Mutations at the interface of a nanobody and a DUF4304 domain protein

The surface covered by the nanobody lay on a DUF4304 domain-containing protein from Plastoroseomonas hellenica. It comprised a strand with backbone groups available for hydrogen bonding, a patch of tryptophans, and charged and hydrophobic residues from nearby helices and loops. All structures described here, and all changes in binding, were computed rather than measured.

Target sequence: MSVLDRTIAHGFALRMASLGFARHHHRWNRRKGLRVQAVDLQLSSHNTHLGGRLTVNLGVGLRLRTGGWMRAEDCDGWVRIGLLCPDRQDRWYGYDPRDADSVAAALAAALGDIEAHALPWLDSWRAVDTGSAIPRLLLRLVGLRSRKPITDGFRHRR

Starting nanobody sequence: EVQLVESGGGLVQAGGSLRLSCAASGSTVSGASVGWYRQAPGKQRVVVASIYNRGLIYYSNSVKGRFTISRDNAKNTVYLQMNSLKPEDTAVYYCWLQKPPRDAYWGQGTQVTVSS

Structure prediction before any mutation:
Amino acid sequence: MSVLDRTIAHGFALRMASLGFARHHHRWNRRKGLRVQAVDLQLSSHNTHLGGRLTVNLGVGLRLRTGGWMRAEDCDGWVRIGLLCPDRQDRWYGYDPRDADSVAAALAAALGDIEAHALPWLDSWRAVDTGSAIPRLLLRLVGLRSRKPITDGFRHRR
Amino acid sequence: EVQLVESGGGLVQAGGSLRLSCAASGSTVSGASVGWYRQAPGKQRVVVASIYNRGLIYYSNSVKGRFTISRDNAKNTVYLQMNSLKPEDTAVYYCWLQKPPRDAYWGQGTQVTVSS
């Protein structure tokens, strides 16, 4: 088990679990009614044994997507955490792969950004919002109301 | 390499309209999260509108009902139709594109100036 995997288990994963996320490898899903919220840690493809960095991918999946595990990139809405942070730039958290304290610091910084910026974005979407034409068409055909896509998801609580 | 080229900015009177275009090359707009941010003088860059990777659309409250984001996959282009423009819409407008799981790409920006 890598230093990264051990360090994830001792802090980051415990906090994500306390927020109601289930874990599969470096991916976390949380159900909010019929919506899926995805938080995925992505390791850089350029990582070496001498230097590492990771980032966070966020995804929101709508009610008519089936069960099973949703990767953030497969959700109806996907964004990387840096665009949710105030500076609006891609954010990578650097670490020394052999130094547990540096890995813990990177994960703590990522978790801080997740709590401050990603959770509000994930929670801004409503259960009835859809990005799929099929659910809306089906709802119309069976006489159920359909909803437009969310147009103010970032600002719904402002 | 991915390149985004914005066009359609300019000077317009309050109440007027502009249509911004963002032509992408090196990546497709289909399957990407795309959108527009703007930066007014002395202010932080803020979101205007987004089309997320599988079609969810977001508008900021300040532009909702006045602006429409769209894309043309055949032309690999993202659009922002801006109607009922106000002086507070004056800013540099930046197109962005982010295809999972890659970093975001940004255009150079196009100036929109709305005179009263």

Residues were numbered sequentially along each chain, without an antibody numbering scheme. Of the nanobody's complementarity-determining regions (CDRs), CDR1 met the target strand at Trp78, CDR2 extended from that strand to target Trp121 and Trp125, and CDR3 lay across target Trp78, Arg80 and Asp90. Each mutant was made from the running best, initially the starting design, and compared with it.

The Asp103→Glu mutant was predicted to bind the target worse. In CDR3, the aspartate had formed a salt bridge with target Arg80 and a hydrogen bond with Trp92. Glutamate lost both while remaining near the negative charge of target Asp90, and nanobody Gln98 and Ala104 lost their hydrogen bonds to that residue. The extra methylene may have misplaced the carboxylate and disturbed the loop.

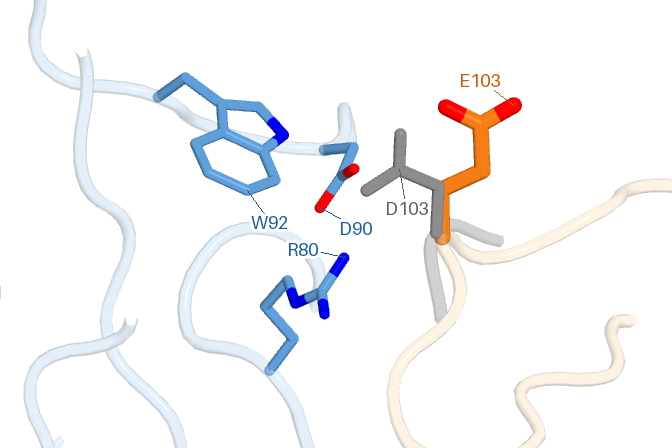
Asp103→Glu is shown with the old side chain in gray, the new one in orange, and target Arg80, Asp90 and Trp92 in blue. Throughout, dashed lines are the polar contacts of just the one model drawn; only those that persist from model to model count as bonds in the text.

With Gln98→Glu, predicted binding deteriorated sharply relative to the running best. This CDR3 glutamine had rested against target Trp78 and hydrogen-bonded to Asp90 and the Arg80 backbone. The mutant could not be placed reliably on the target, plausibly because glutamate exchanged a hydrogen-bond donor for a negative charge beside an aspartate.

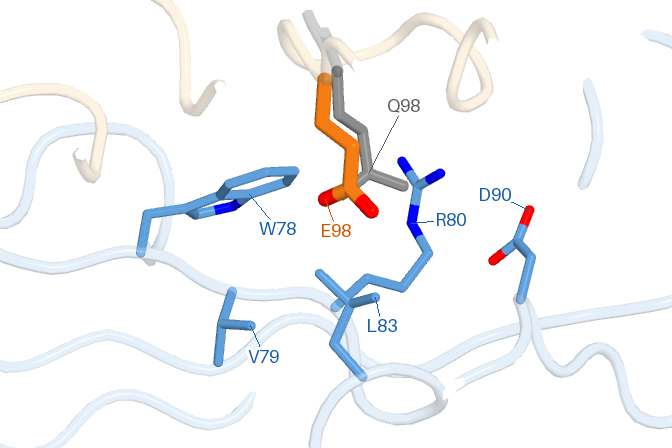
Gln98→Glu is shown with target Trp78, Arg80 and Asp90.

Tyr52→Leu was examined next and was predicted to reduce binding greatly. The CDR2 tyrosine had lain against target Gly77, Val79, Trp121 and Trp125, with a hydrogen bond to Trp121. No dependable arrangement emerged for leucine, which suggested that a smaller aliphatic group could not replace the ring and its hydroxyl.

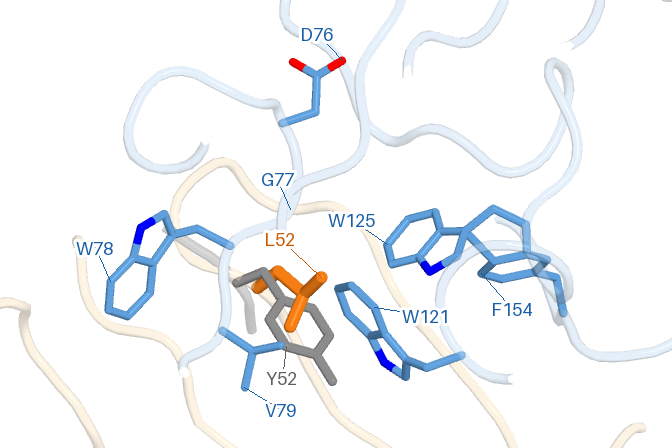
Tyr52→Leu is shown with target Gly77, Val79, Trp121 and Trp125.

The Pro101→Leu mutant was predicted to bind better and became the running best. In CDR3, proline had contributed only a backbone hydrogen bond to target Arg80. Leucine kept it, added another to Gln42, and touched Gln42, Asn57 and Glu73. This broader contact apparently outweighed the accompanying losses, which included the salt bridge from nanobody Asp103 to target Arg80 and the bond from nanobody Gln98 to that arginine's backbone.

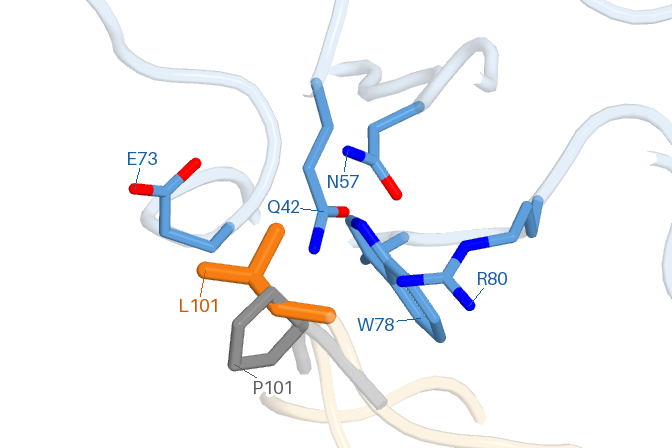
Pro101→Leu is shown with target Gln42, Asn57, Glu73 and Arg80.

With Leu56→Ala, computed binding fell far below that of the new running best. This CDR2 leucine had fitted against target Asp76, Trp125 and Thr130. The mutant's position on the target was uncertain, but a lone methyl group was probably too short to cover the same surface.

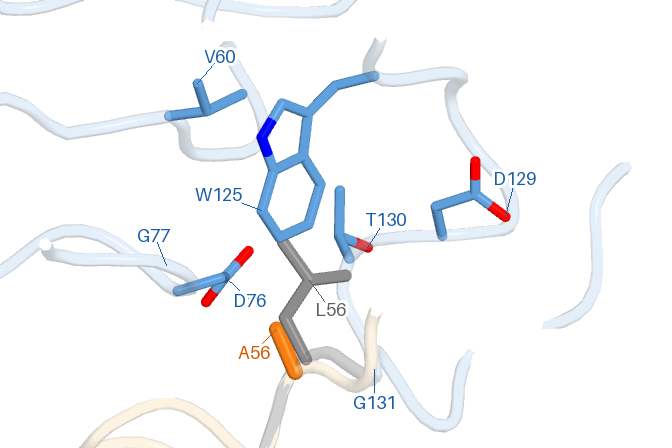
Leu56→Ala is shown with target Asp76, Trp125 and Thr130.

Leu56→Phe, at the same position, was predicted to weaken binding severely. No trustworthy complex was obtained to show whether the ring could take over leucine's contacts with target Asp76, Trp125 and Thr130. Together with the alanine result, this implied that size and shape mattered here as well as hydrophobicity.

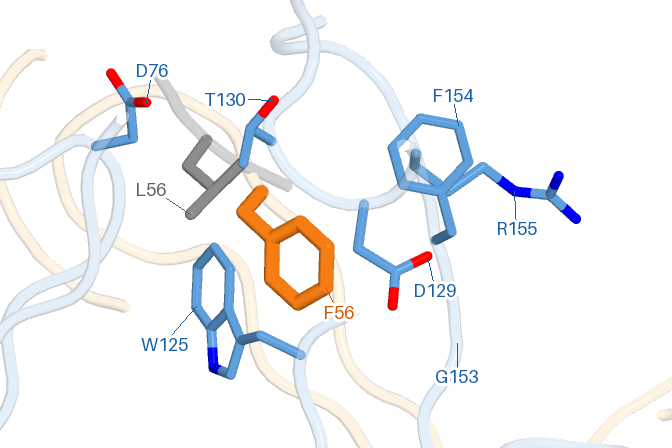
Leu56→Phe is shown with target Asp76, Trp125, Thr130 and Phe154.

The Tyr52→Leu mutant, now made with Leu101 present, was expected to bind far worse. Leucine still touched target Gly77, Trp121 and Trp125, but lost the Val79 contact and the hydrogen bond to Trp121. The nanobody also shifted, separating its Gln98 from target Asp90 and its Leu101 from target Gln42. A poorer fit in CDR2 thus seemed to carry across to CDR3.

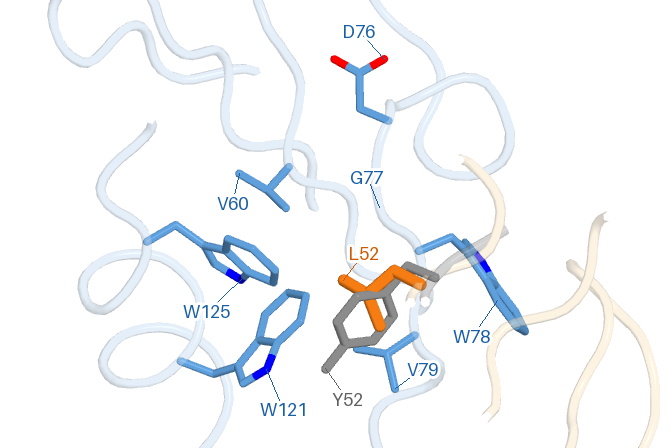
Tyr52→Leu is shown with target Gly77, Val79, Trp121 and Trp125.

With Tyr52→Lys, modelled binding deteriorated greatly, and no binding orientation could be assigned with confidence. Lysine would have put a flexible, charged chain where a flat ring had met the target's valine and tryptophans, and the cost of removing water from that charge may have gone uncompensated.

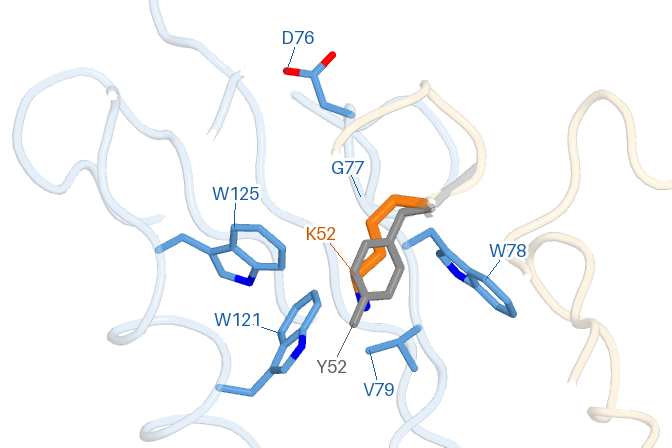
Tyr52→Lys is laid onto the earlier design's pose, beside target Val79, Trp121 and Trp125.

Tyr52→Phe came next and was predicted to reduce binding. The ring stayed against target Gly77, Trp121 and Trp125, but touched Trp78 in place of Val79 and, lacking a hydroxyl, made no hydrogen bond to Trp121. Nanobody Asn53 also ceased to rest on target Trp78, and nanobody Arg54 lost its backbone bond to target Asp76. The penalty was milder than with leucine or lysine, suggesting that the ring itself had value.

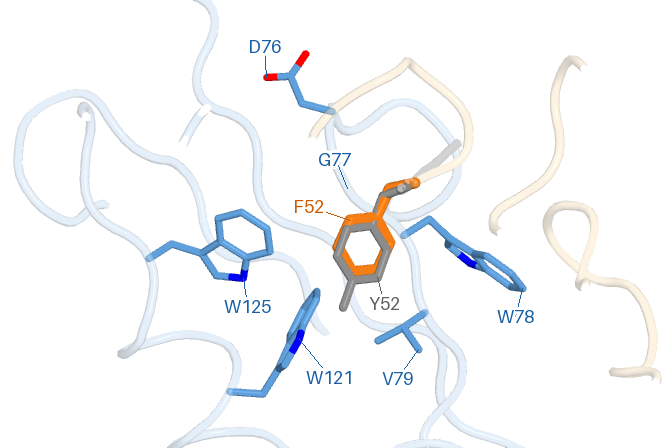
Tyr52→Phe is shown with target Trp78, Val79, Trp121 and Trp125.

The Tyr58→Gln mutant was predicted to bind far better and became the running best, carrying Leu101 with it. This CDR2 tyrosine had simply leaned on target Trp125. Glutamine preserved that contact and added hydrogen bonds to target Trp121 and Ser124. Its flexible side chain, ending in an amide that can both donate and accept, presumably reached polar groups that the rigid phenol could not.

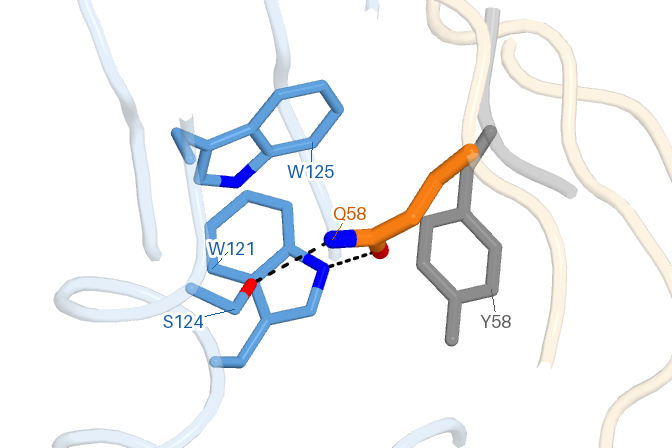
Tyr58→Gln is shown with target Trp121, Ser124 and Trp125.

With Tyr52→Phe repeated on this running best, predicted binding deteriorated. Phenylalanine retained the ring's contacts with target Gly77, Val79, Trp121 and Trp125, and only the hydrogen bond to Trp121 disappeared. This cleaner comparison pointed to a contribution from the hydroxyl, even when nanobody Gln58 was bonded to the same tryptophan.

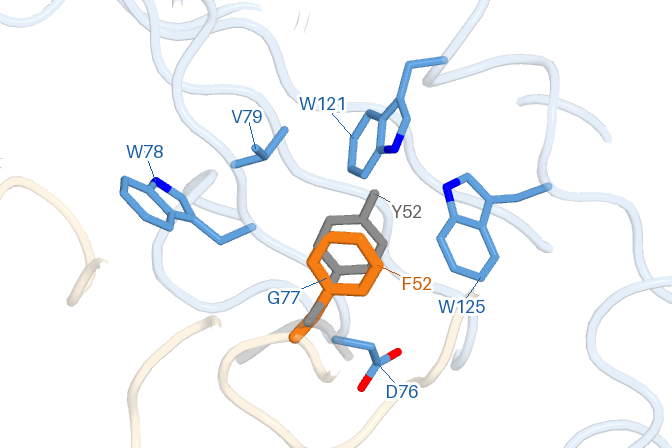
Tyr52→Phe is shown with target Gly77, Val79, Trp121 and Trp125.

Leu101→Gly was then examined and was computed to weaken binding. Leucine had lain against target Gln42 and Glu73, with its backbone bonded to Gln42 and Arg80, whereas glycine merely grazed Trp78 and Arg80. A new contact between nanobody Arg54 and target Asp74 did not compensate. Because the backbone bonds vanished too, glycine may have loosened the loop as well as removing contact surface.

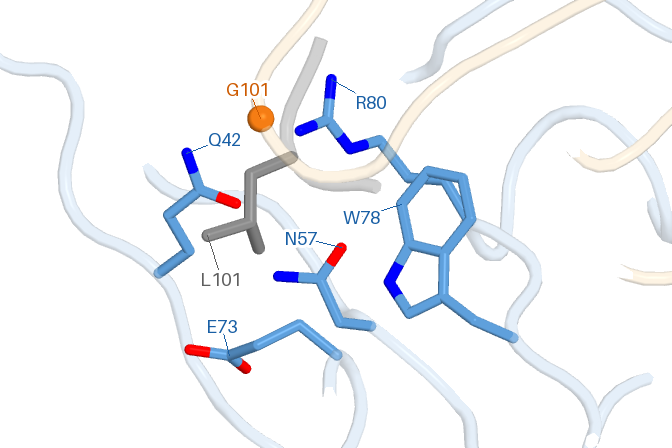
Leu101→Gly is shown with target Gln42, Glu73, Trp78 and Arg80.

The Asp103→Asn mutant was predicted to bind worse. In the running best, the aspartate's only notable feature at the interface was its closeness to the like charge of target Asp90. Asparagine removed that repulsion and settled against Asp90, a change that would ordinarily seem favorable. The contacts did not explain this result.

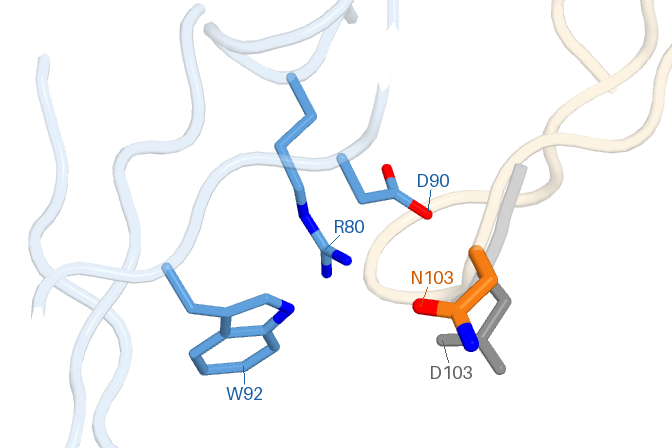
Asp103→Asn is shown with target Arg80, Asp90 and Trp92.

With Gln98→Glu, now alongside Gln58 and Leu101, computed binding fell steeply. Glutamine had still been touching target Trp78 and hydrogen-bonding to Asp90, and the mutant again yielded no reliable complex. The gains elsewhere apparently could not offset a carboxylate facing the target's aspartate.

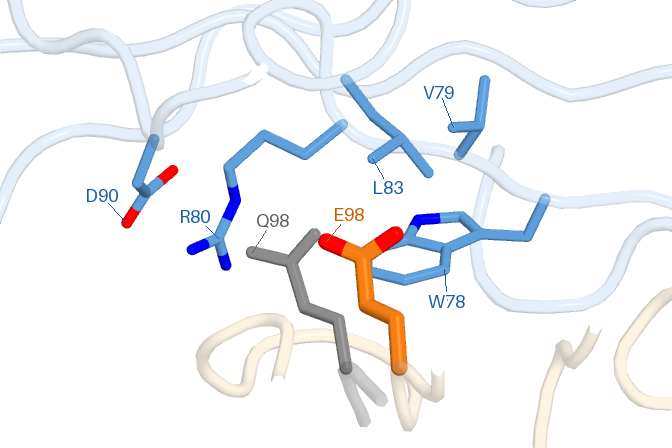
Gln98→Glu is shown with target Trp78, Arg80 and Asp90.

Ser33→Tyr, in CDR1, was predicted to reduce binding drastically. Serine had hydrogen-bonded to the backbone of target Trp78, which requires a close approach for so short a side chain. The mutant's placement remained unresolved, and the likeliest explanation was a lack of room for an aromatic ring against the strand.

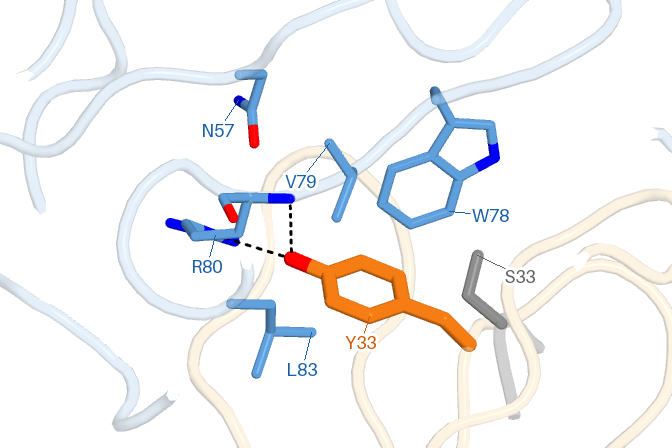
Ser33→Tyr is shown with target Trp78, Val79 and Arg80.

The Gln98→Tyr mutant was expected to bind far worse, and its geometry on the target could not be established. Since tyrosine is uncharged, repulsion could not account for every loss at this position. Glutamine probably had both the right dimensions to lie against target Trp78 and a suitable donor for Asp90.

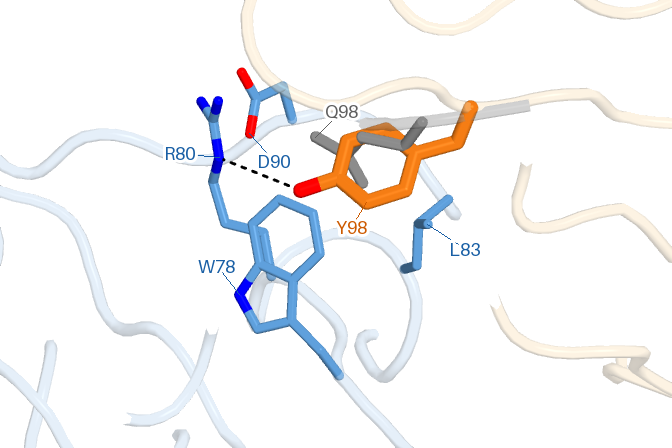
Gln98→Tyr is shown with target Trp78, Leu83 and Asp90.

With Tyr52→Gln, predicted binding deteriorated severely, and no credible binding mode was found. An amide could in principle have replaced the hydrogen bond to target Trp121, but would have offered little of the ring's broad contact with Gly77, Val79 and the tryptophans. The exchange favored at nanobody position 58 therefore did not transfer to another position facing the same patch.

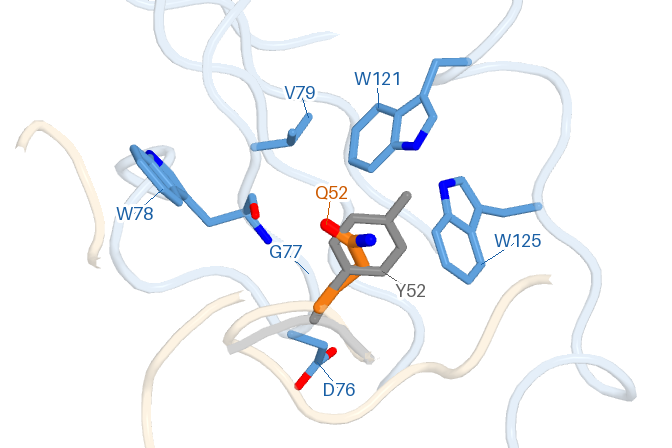
Tyr52→Gln is laid onto the earlier design's pose, beside target Val79, Trp121 and Trp125.

The best design overall was Tyr58→Gln/Pro101→Leu. It was predicted to bind far better than the starting nanobody, and its interface was modelled with confidence.

Final nanobody sequence: EVQLVESGGGLVQAGGSLRLSCAASGSTVSGASVGWYRQAPGKQRVVVASIYNRGLIQYSNSVKGRFTISRDNAKNTVYLQMNSLKPEDTAVYYCWLQKPLRDAYWGQGTQVTVSS

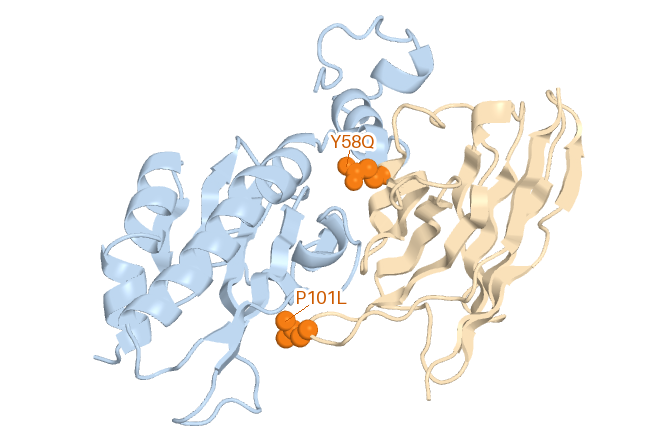
The whole final complex is shown with the target in pale blue, the nanobody in pale orange, and the Tyr58→Gln/Pro101→Leu side chains as orange spheres.

Taken together, the predictions favored a binder that met target Trp121 and Trp125 with both nonpolar contact and hydrogen bonds. In CDR2, this meant tyrosine at position 52 for its ring and hydroxyl, a medium-sized aliphatic leucine at 56, and glutamine at 58 to bond with target Trp121 and Ser124. Along the target strand and toward Asp90, they favored a small polar serine at nanobody position 33, a neutral glutamine at 98, leucine over proline or glycine at 101, and aspartate at 103, although the basis of that last preference was unclear. Nanobody Tyr37, Arg45, Trp96 and Trp106 covered the region of target Leu83 and Arg88 but were never varied, so their requirements remained unknown.

The changes to avoid, judged by the largest predicted losses, were removing the aromatic ring at nanobody position 52, substituting a much smaller or bulkier residue at 56, introducing a large ring at 33 or 98, and placing a negative charge at 98 beside target Asp90.